# Replacements in a minibinder against a MIP18 family-like protein

The starting design is a helical minibinder of 90 residues that lays its first and third helices against the strands and loops of its target, a MIP18 family-like domain-containing protein from Pseudomonadota.

Target sequence: MVERPPIETLREGVVTALRSVYDPEIPVDVYELGLIYEVEVDEEGFVDVLMTLTSPACPVAGQMPIMIKAAVEQVRGVEAAEVELTWDPPWSQDRMSESARLQLGFM

Starting binder sequence: SEPDDTAGLSQADRAELRAGFRELRRDAFHFARANGGDSEALQRFVLRELERYPSRYQLELFRRLKNMGFFSDAEYRALLREVVRMVAAQ

Predicted starting complex, target first:
Amino acid sequence: MVERPPIETLREGVVTALRSVYDPEIPVDVYELGLIYEVEVDEEGFVDVLMTLTSPACPVAGQMPIMIKAAVEQVRGVEAAEVELTWDPPWSQDRMSESARLQLGFM
Amino acid sequence: SEPDDTAGLSQADRAELRAGFRELRRDAFHFARANGGDSEALQRFVLRELERYPSRYQLELFRRLKNMGFFSDAEYRALLREVVRMVAAQ
Repeated sequence: MVERPPIETLREGVVTALRSVYDPEIPVDVYELGLIYEVEVDEEGFVDVLMTLTSPACPVAGQMPIMIKAAVEQVRGVEAAEVELTWDPPWSQDRMSESARLQLGFM
Repeated sequence: SEPDDTAGLSQADRAELRAGFRELRRDAFHFARANGGDSEALQRFVLRELERYPSRYQLELFRRLKNMGFFSDAEYRALLREVVRMVAAQ
């Protein structure tokens, strides 16, 4: 029987997993890019992710939620993940972390 | 493209659907554990619980349960016919 980590440890594991997923066009992970709007983790190990993309016309729009779900579901203690794509609010550059902006030369 | 089944819903409806799904998922998870993983009992439970949600969400709620691993592909396809009939009857 697998012992589930505390919620905060599980959330940290989920964030780490999200940092392993990269935008195929921008060399920054989806978490640093500000694409992840919400991460909810419950006591049963279910995870809900609300995310966006840099553009609605993004050619990988269908693939990114699938990649995110797969990465999150590999985290020890996660039972399953649901990923929802939203366009409201639309993504903007000010959602990027400071380190991501420096890496891309926006500073 | 591959949007989820919420493309026609307002942001308020999407938030309501998310909250409803978390509730349904929790109830289904606890029911399954309480009933020793009896698949037929879980299917009947989910059909009853889906009726308590607005009909506009019922198919998407059911699809999300499948994505969370509550049903095998075969179970999902068989039960989907029942869900469609239920929605159409409302």

The structures and binding changes described here are all computational predictions, unconfirmed by measurement.

The target surface is acidic. From binder helix 1, Arg14 and Arg18 form salt bridges with target Glu84, Arg22 with target Asp48, and Arg25 with target Asp42 and Asp48. Binder Gln11 rests on target Asp88, and binder His30 hydrogen-bonds to target Glu44. From helix 3, Arg64 pairs with target Glu82 and Glu84, while binder Glu60 sits near the like charge of Glu82. Binder Arg25, Phe29, Met68 and Phe70 gather around target Phe46.

Each mutant is made from the baseline, the best design so far, and compared with it.

## Asn67Val

All told, the Asn67Val mutant is predicted to bind the target more weakly. Asn67, in binder helix 3, makes a backbone hydrogen bond with target Lys69, whereas the mutant has no reliable pose. Valine branches close to the backbone and may suit this helical site poorly. The starting design remains the baseline.

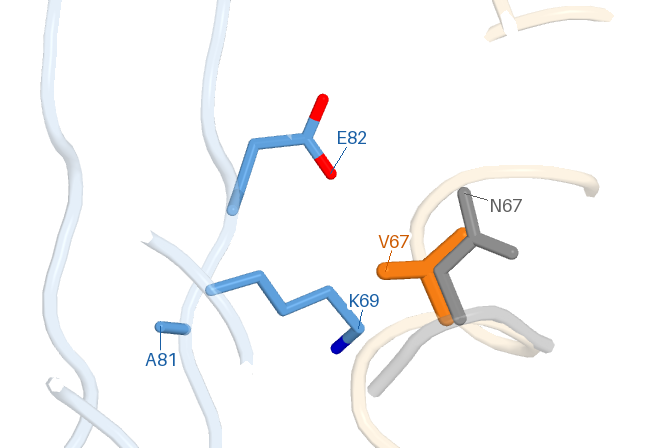
Asn67Val, with the old side chain in gray, the new one in orange, and target Lys69, Ala81 and Glu82 in blue. Dashes in these pictures mark polar contacts in a single prediction; the text follows the consensus of the predictions, so the two can differ.

## Asn67Arg

As far as predicted binding goes, Asn67Arg is beneficial. Arginine keeps the backbone hydrogen bond with target Lys69 and adds a salt bridge to target Glu82, against which binder Phe21 now also settles. A long, positive side chain probably helps by pairing with a charge that asparagine leaves unused. This mutant becomes the baseline.

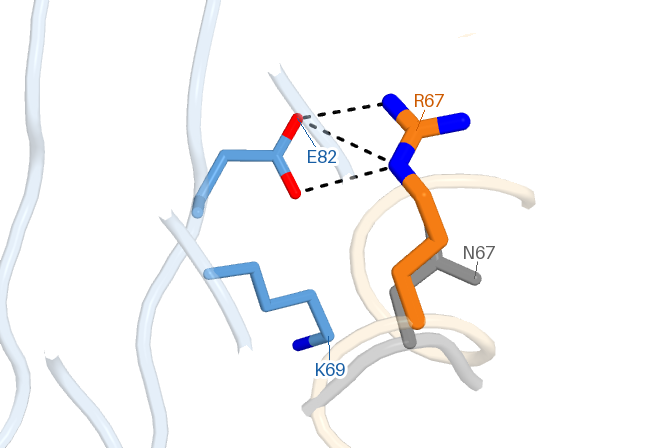
Asn67Arg beside target Lys69 and Glu82.

## Arg18Asn

For the Arg18Asn mutant, the predicted affinity declines sharply. In helix 1, Arg18 lies against target Leu50 and Glu84 and pairs with the latter's charge, while the short, neutral asparagine only grazes Glu84. Binder Phe21 and Arg64 also lose their packing against target Glu82. Binder Arg22 regains its salt bridge to target Asp48, and binder Glu60 no longer sits near Glu82, but these apparently do not compensate.

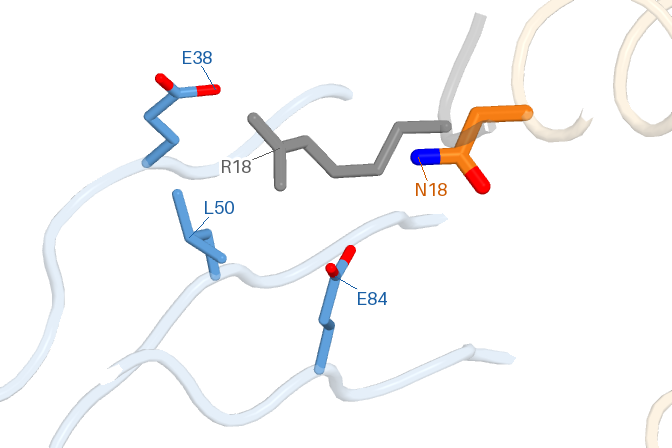
Arg18Asn with target Glu38, Leu50 and Glu84.

## Arg67Ile

All told, the Arg67Ile mutant is expected to bind far more weakly. Isoleucine cannot supply the salt bridge to target Glu82, and the binder can no longer be placed with confidence. Like valine, it is nonpolar and branched near the backbone, so shape may add to the cost of losing the charge. Arg67 stays.

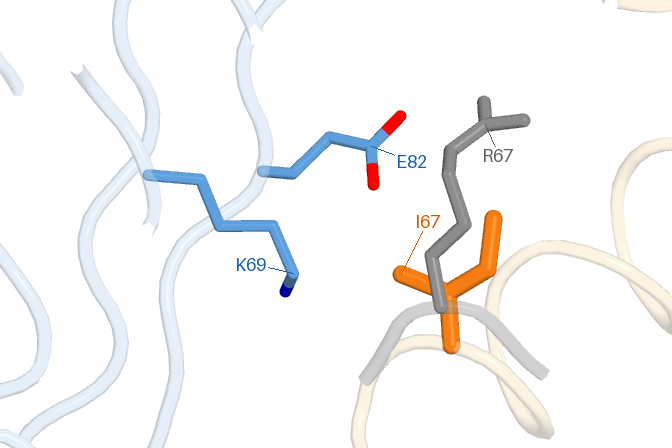
Arg67Ile near target Lys69 and Glu82.

## Phe29Gln

As far as modelled binding goes, Phe29Gln is highly detrimental. Glutamine still lies against target Glu44 and Phe46 from helix 1, but a polar amide is probably a poor substitute for a ring beside the aromatic Phe46. Binder His30 also loses its hydrogen bond and packing with Glu44, although binder Arg33 gains a salt bridge there. A new charge pair does not guarantee a better design.

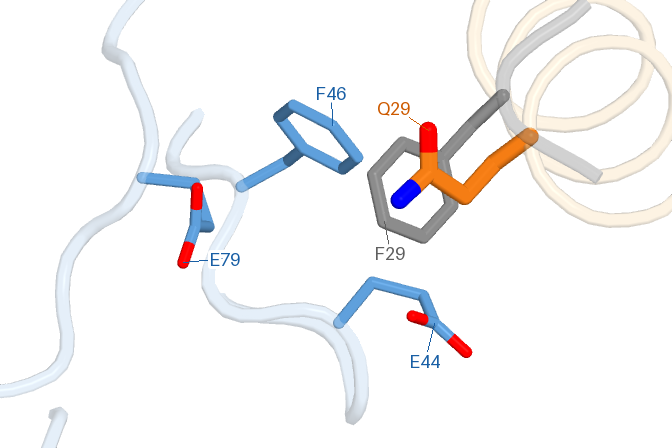
Phe29Gln with target Glu44, Phe46 and Glu79.

## Arg14Glu

For the Arg14Glu mutant, the computed affinity falls steeply. Arg14, in helix 1, forms a salt bridge with target Glu84, and reversing its charge leaves no dependable pose. The likely cause is that an attraction has become a repulsion.

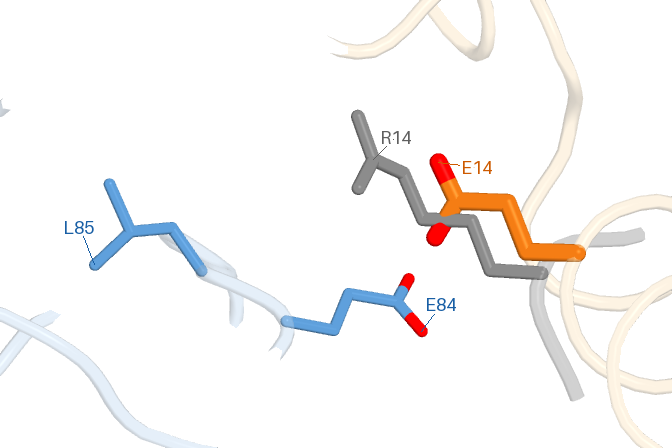
Arg14Glu beside target Glu84 and Leu85.

## Arg25Asn

Overall, the Arg25Asn mutant is predicted to bind much more weakly. Arg25 reaches from helix 1 to the charges of target Asp42 and Asp48 while resting on target Phe46. Asparagine presumably lacks both the reach and the charge for this role, though the mutant's placement is too uncertain to show new contacts.

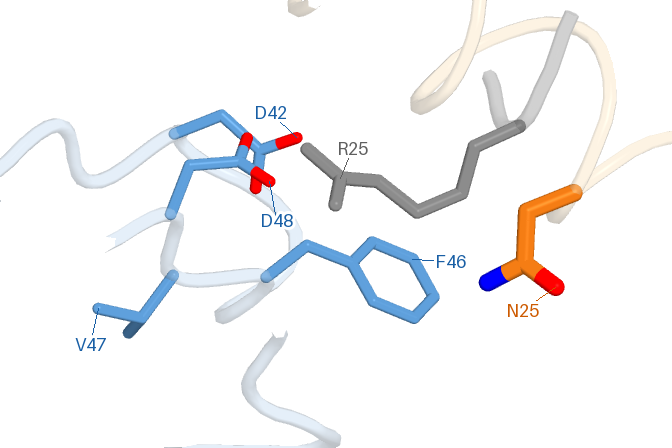
Arg25Asn among target Asp42, Phe46, Val47 and Asp48.

## Val84Glu

For predicted binding, Val84Glu is beneficial. This is the binder's position 84, in helix 4, not to be confused with target Glu84. Neither valine nor glutamate makes lasting contact with the target here, so the contacts do not explain the gain. The replacement joins Asn67Arg in the baseline.

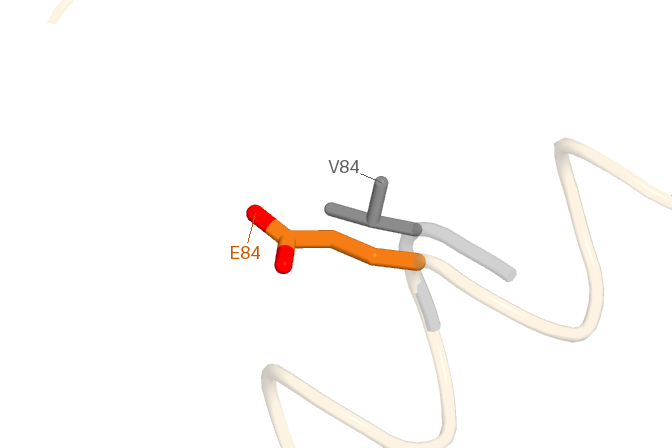
Val84Glu, with no target residue near enough to be drawn.

## Phe21Pro

For the Phe21Pro mutant, the expected affinity declines greatly. In the baseline, Phe21 leans against target Glu82, but with proline no convincing complex emerges. Proline removes the aromatic ring and cannot donate a backbone hydrogen bond, so it may also distort helix 1, which carries much of the interface.

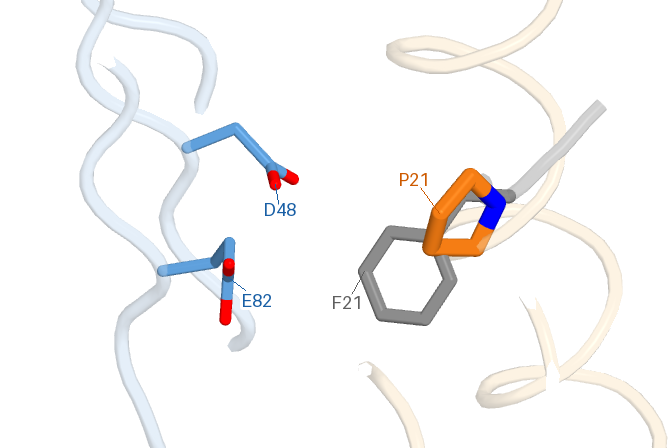
Phe21Pro near target Asp48 and Glu82.

## Arg18Leu

All told, the Arg18Leu mutant is modelled as binding far more weakly. Leucine keeps none of arginine's hold on target Leu50 and Glu84, and binder Phe21 and Arg64 again stop packing against target Glu82.

There are gains elsewhere: binder Arg22 pairs with target Asp48, binder Arg26 and Phe29 meet target Glu44 and Glu79 respectively, and binder Glu60 is no longer close to Glu82. Still, with both a polar and a hydrophobic substitute faring badly, position 18 seems to need arginine's combination of length and charge.

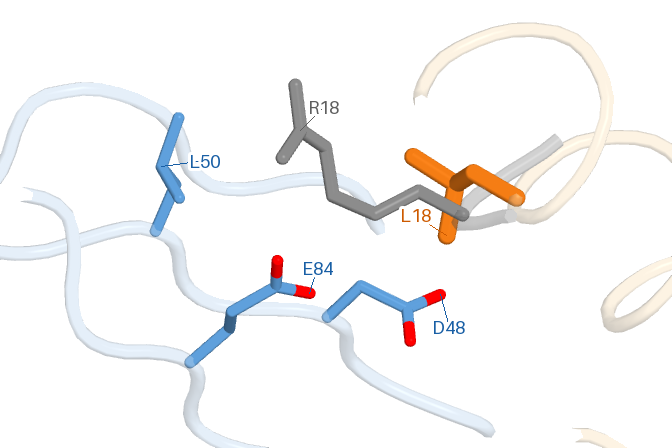
Arg18Leu with target Asp48, Leu50 and Glu84.

## Arg26Asp

As far as computed binding goes, Arg26Asp is strongly detrimental. Arg26, in helix 1, only brushes target Glu44, yet the mutant has no trustworthy pose. Aspartate may be repelled by this acidic stretch of the target, and it is also a poor helix former.

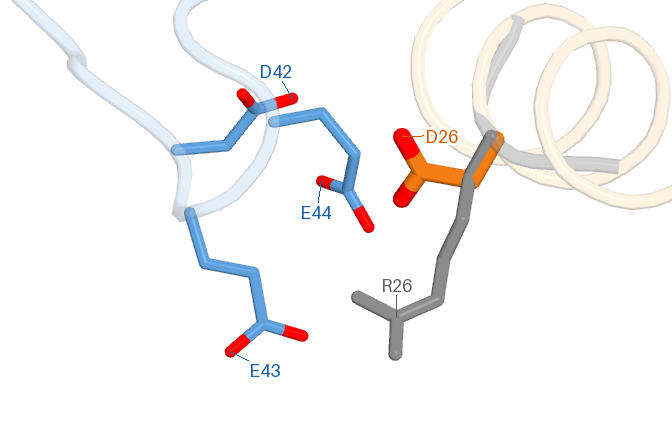
Arg26Asp laid onto the baseline's pose, with target Asp42, Glu43 and Glu44.

## Arg26Ala

For the Arg26Ala mutant, the predicted affinity drops sharply. Alanine, like arginine, makes only glancing contact with target Glu44, so direct contacts do not account for the loss. Because alanine is neutral and suits helices, the results at this position together suggest that the positive charge itself matters, perhaps through longer-range attraction. Arg26 stays.

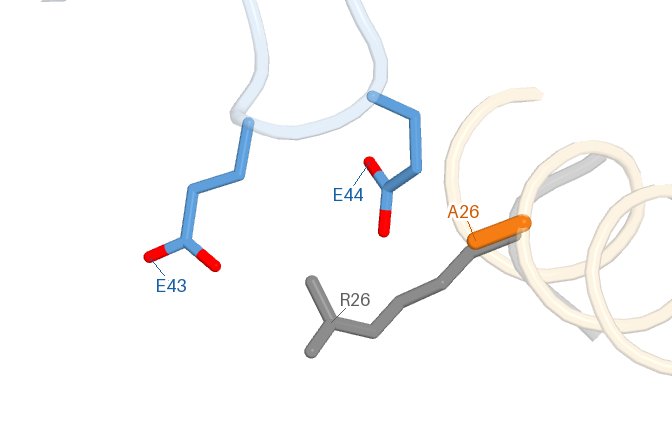
Arg26Ala beside target Glu43 and Glu44.

## Phe21Arg

Overall, the Phe21Arg mutant is expected to bind much more weakly. The ring that rests on target Glu82 is gone, and the binder finds no well-defined position. Arginine is comfortable in helices and complements the nearby acids, so this result, alongside proline's, points to a need for the ring's shape or hydrophobic packing.

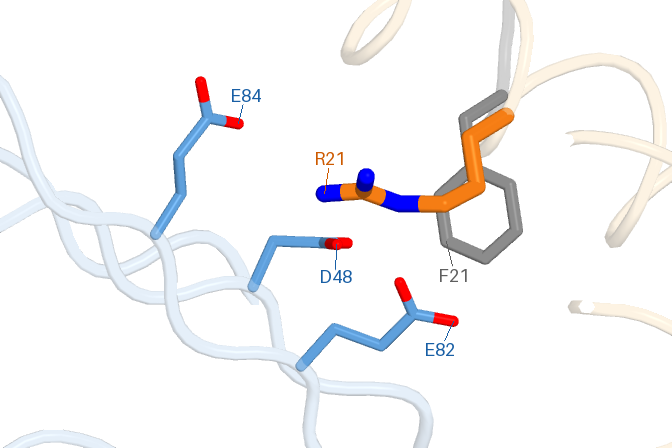
Phe21Arg with target Asp48, Glu82 and Glu84.

## Met68Ser

In terms of modelled binding, Met68Ser is beneficial. Met68, in helix 3, lies across target Phe46, Ala80, Ala81 and Glu82, whereas serine just skims Ala80. Meanwhile, binder Phe29 gains packing against target Glu79. The smaller side chain may let neighboring parts of the interface settle together better. The baseline now carries Asn67Arg/Met68Ser/Val84Glu.

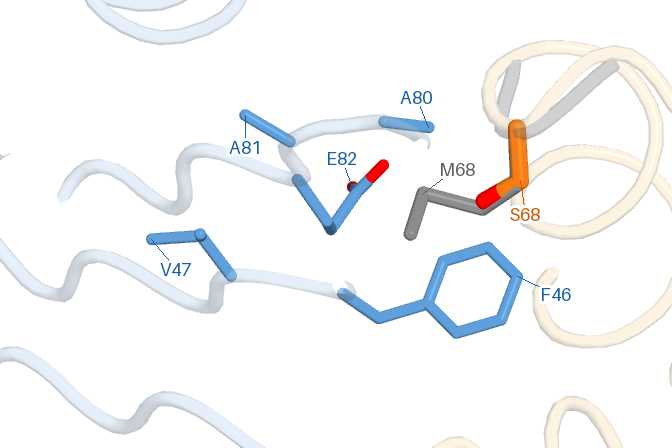
Met68Ser among target Phe46, Val47, Ala80, Ala81 and Glu82.

## Gln11Tyr

For the Gln11Tyr mutant, the predicted affinity holds about steady. In the current baseline, Gln11 of helix 1 scarcely reaches target Asp88, and tyrosine lies against it more fully. A ring beside a charged loop residue may simply offer little benefit. The baseline keeps Gln11.

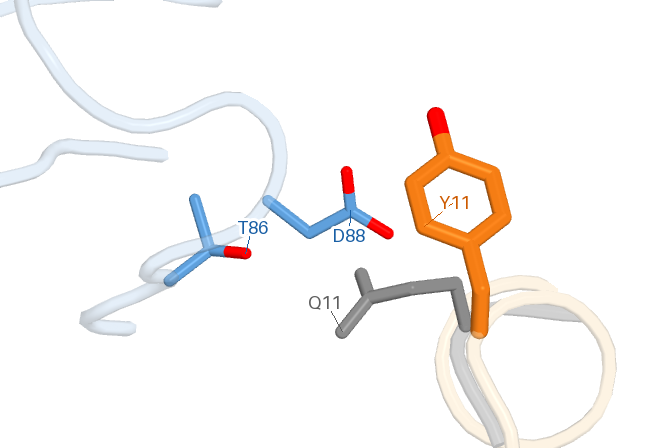
Gln11Tyr near target Thr86 and Asp88.

## Arg25Glu

All told, the Arg25Glu mutant is predicted to bind far more weakly. The replacement puts a negative charge where arginine pairs with target Asp42 and Asp48, and no reliable pose results. Repulsion is plausible, but neutral asparagine also fares badly, so losing arginine's salt bridges and its packing against target Phe46 may be enough.

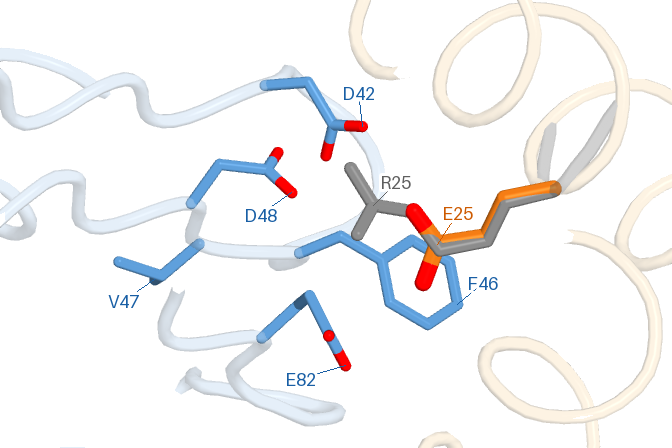
Arg25Glu laid onto the baseline's pose, with target Asp42, Phe46, Val47, Asp48 and Glu82.

## Asn67Arg/Met68Ser/Val84Glu

The best design of the series is Asn67Arg/Met68Ser/Val84Glu. It is predicted to bind far better than the starting design, and its interface is modelled with confidence.

Final binder sequence: SEPDDTAGLSQADRAELRAGFRELRRDAFHFARANGGDSEALQRFVLRELERYPSRYQLELFRRLKRSGFFSDAEYRALLREVERMVAAQ

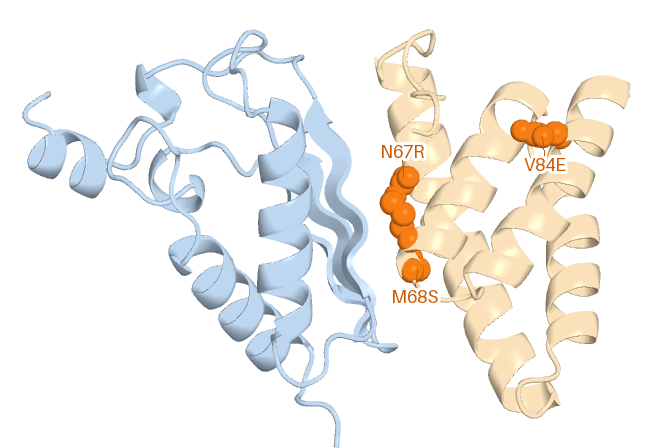
The whole final complex, with the target in pale blue, the binder in pale orange and the Asn67Arg/Met68Ser/Val84Glu side chains as orange spheres.

## What this target wants from a binder

The predictions favor long, positive side chains facing the target's acids: binder Arg14 and Arg18 at target Glu84, binder Arg25 at target Asp42 and Asp48, and binder Arg67 at target Glu82. Binder Arg26, which rests against target Glu44 in the final design, is favored too. Binder Arg22, His30, Arg64 and Phe70 also line the interface, though no mutant tests them.

Alongside charge, the predictions favor aromatic rings at binder positions 21 and 29, against target Glu82 and Phe46 respectively. They prefer a small serine to methionine at binder position 68 and, for reasons the contacts leave open, glutamate to valine at binder position 84. Position 11 accepts glutamine or tyrosine about equally.

They disfavor neutral or acidic replacements for the tested arginines, valine or isoleucine at binder position 67, glutamine at 29, and proline or arginine at 21. Even on this acidic surface, a positive charge is not predicted to make up for a well-placed ring.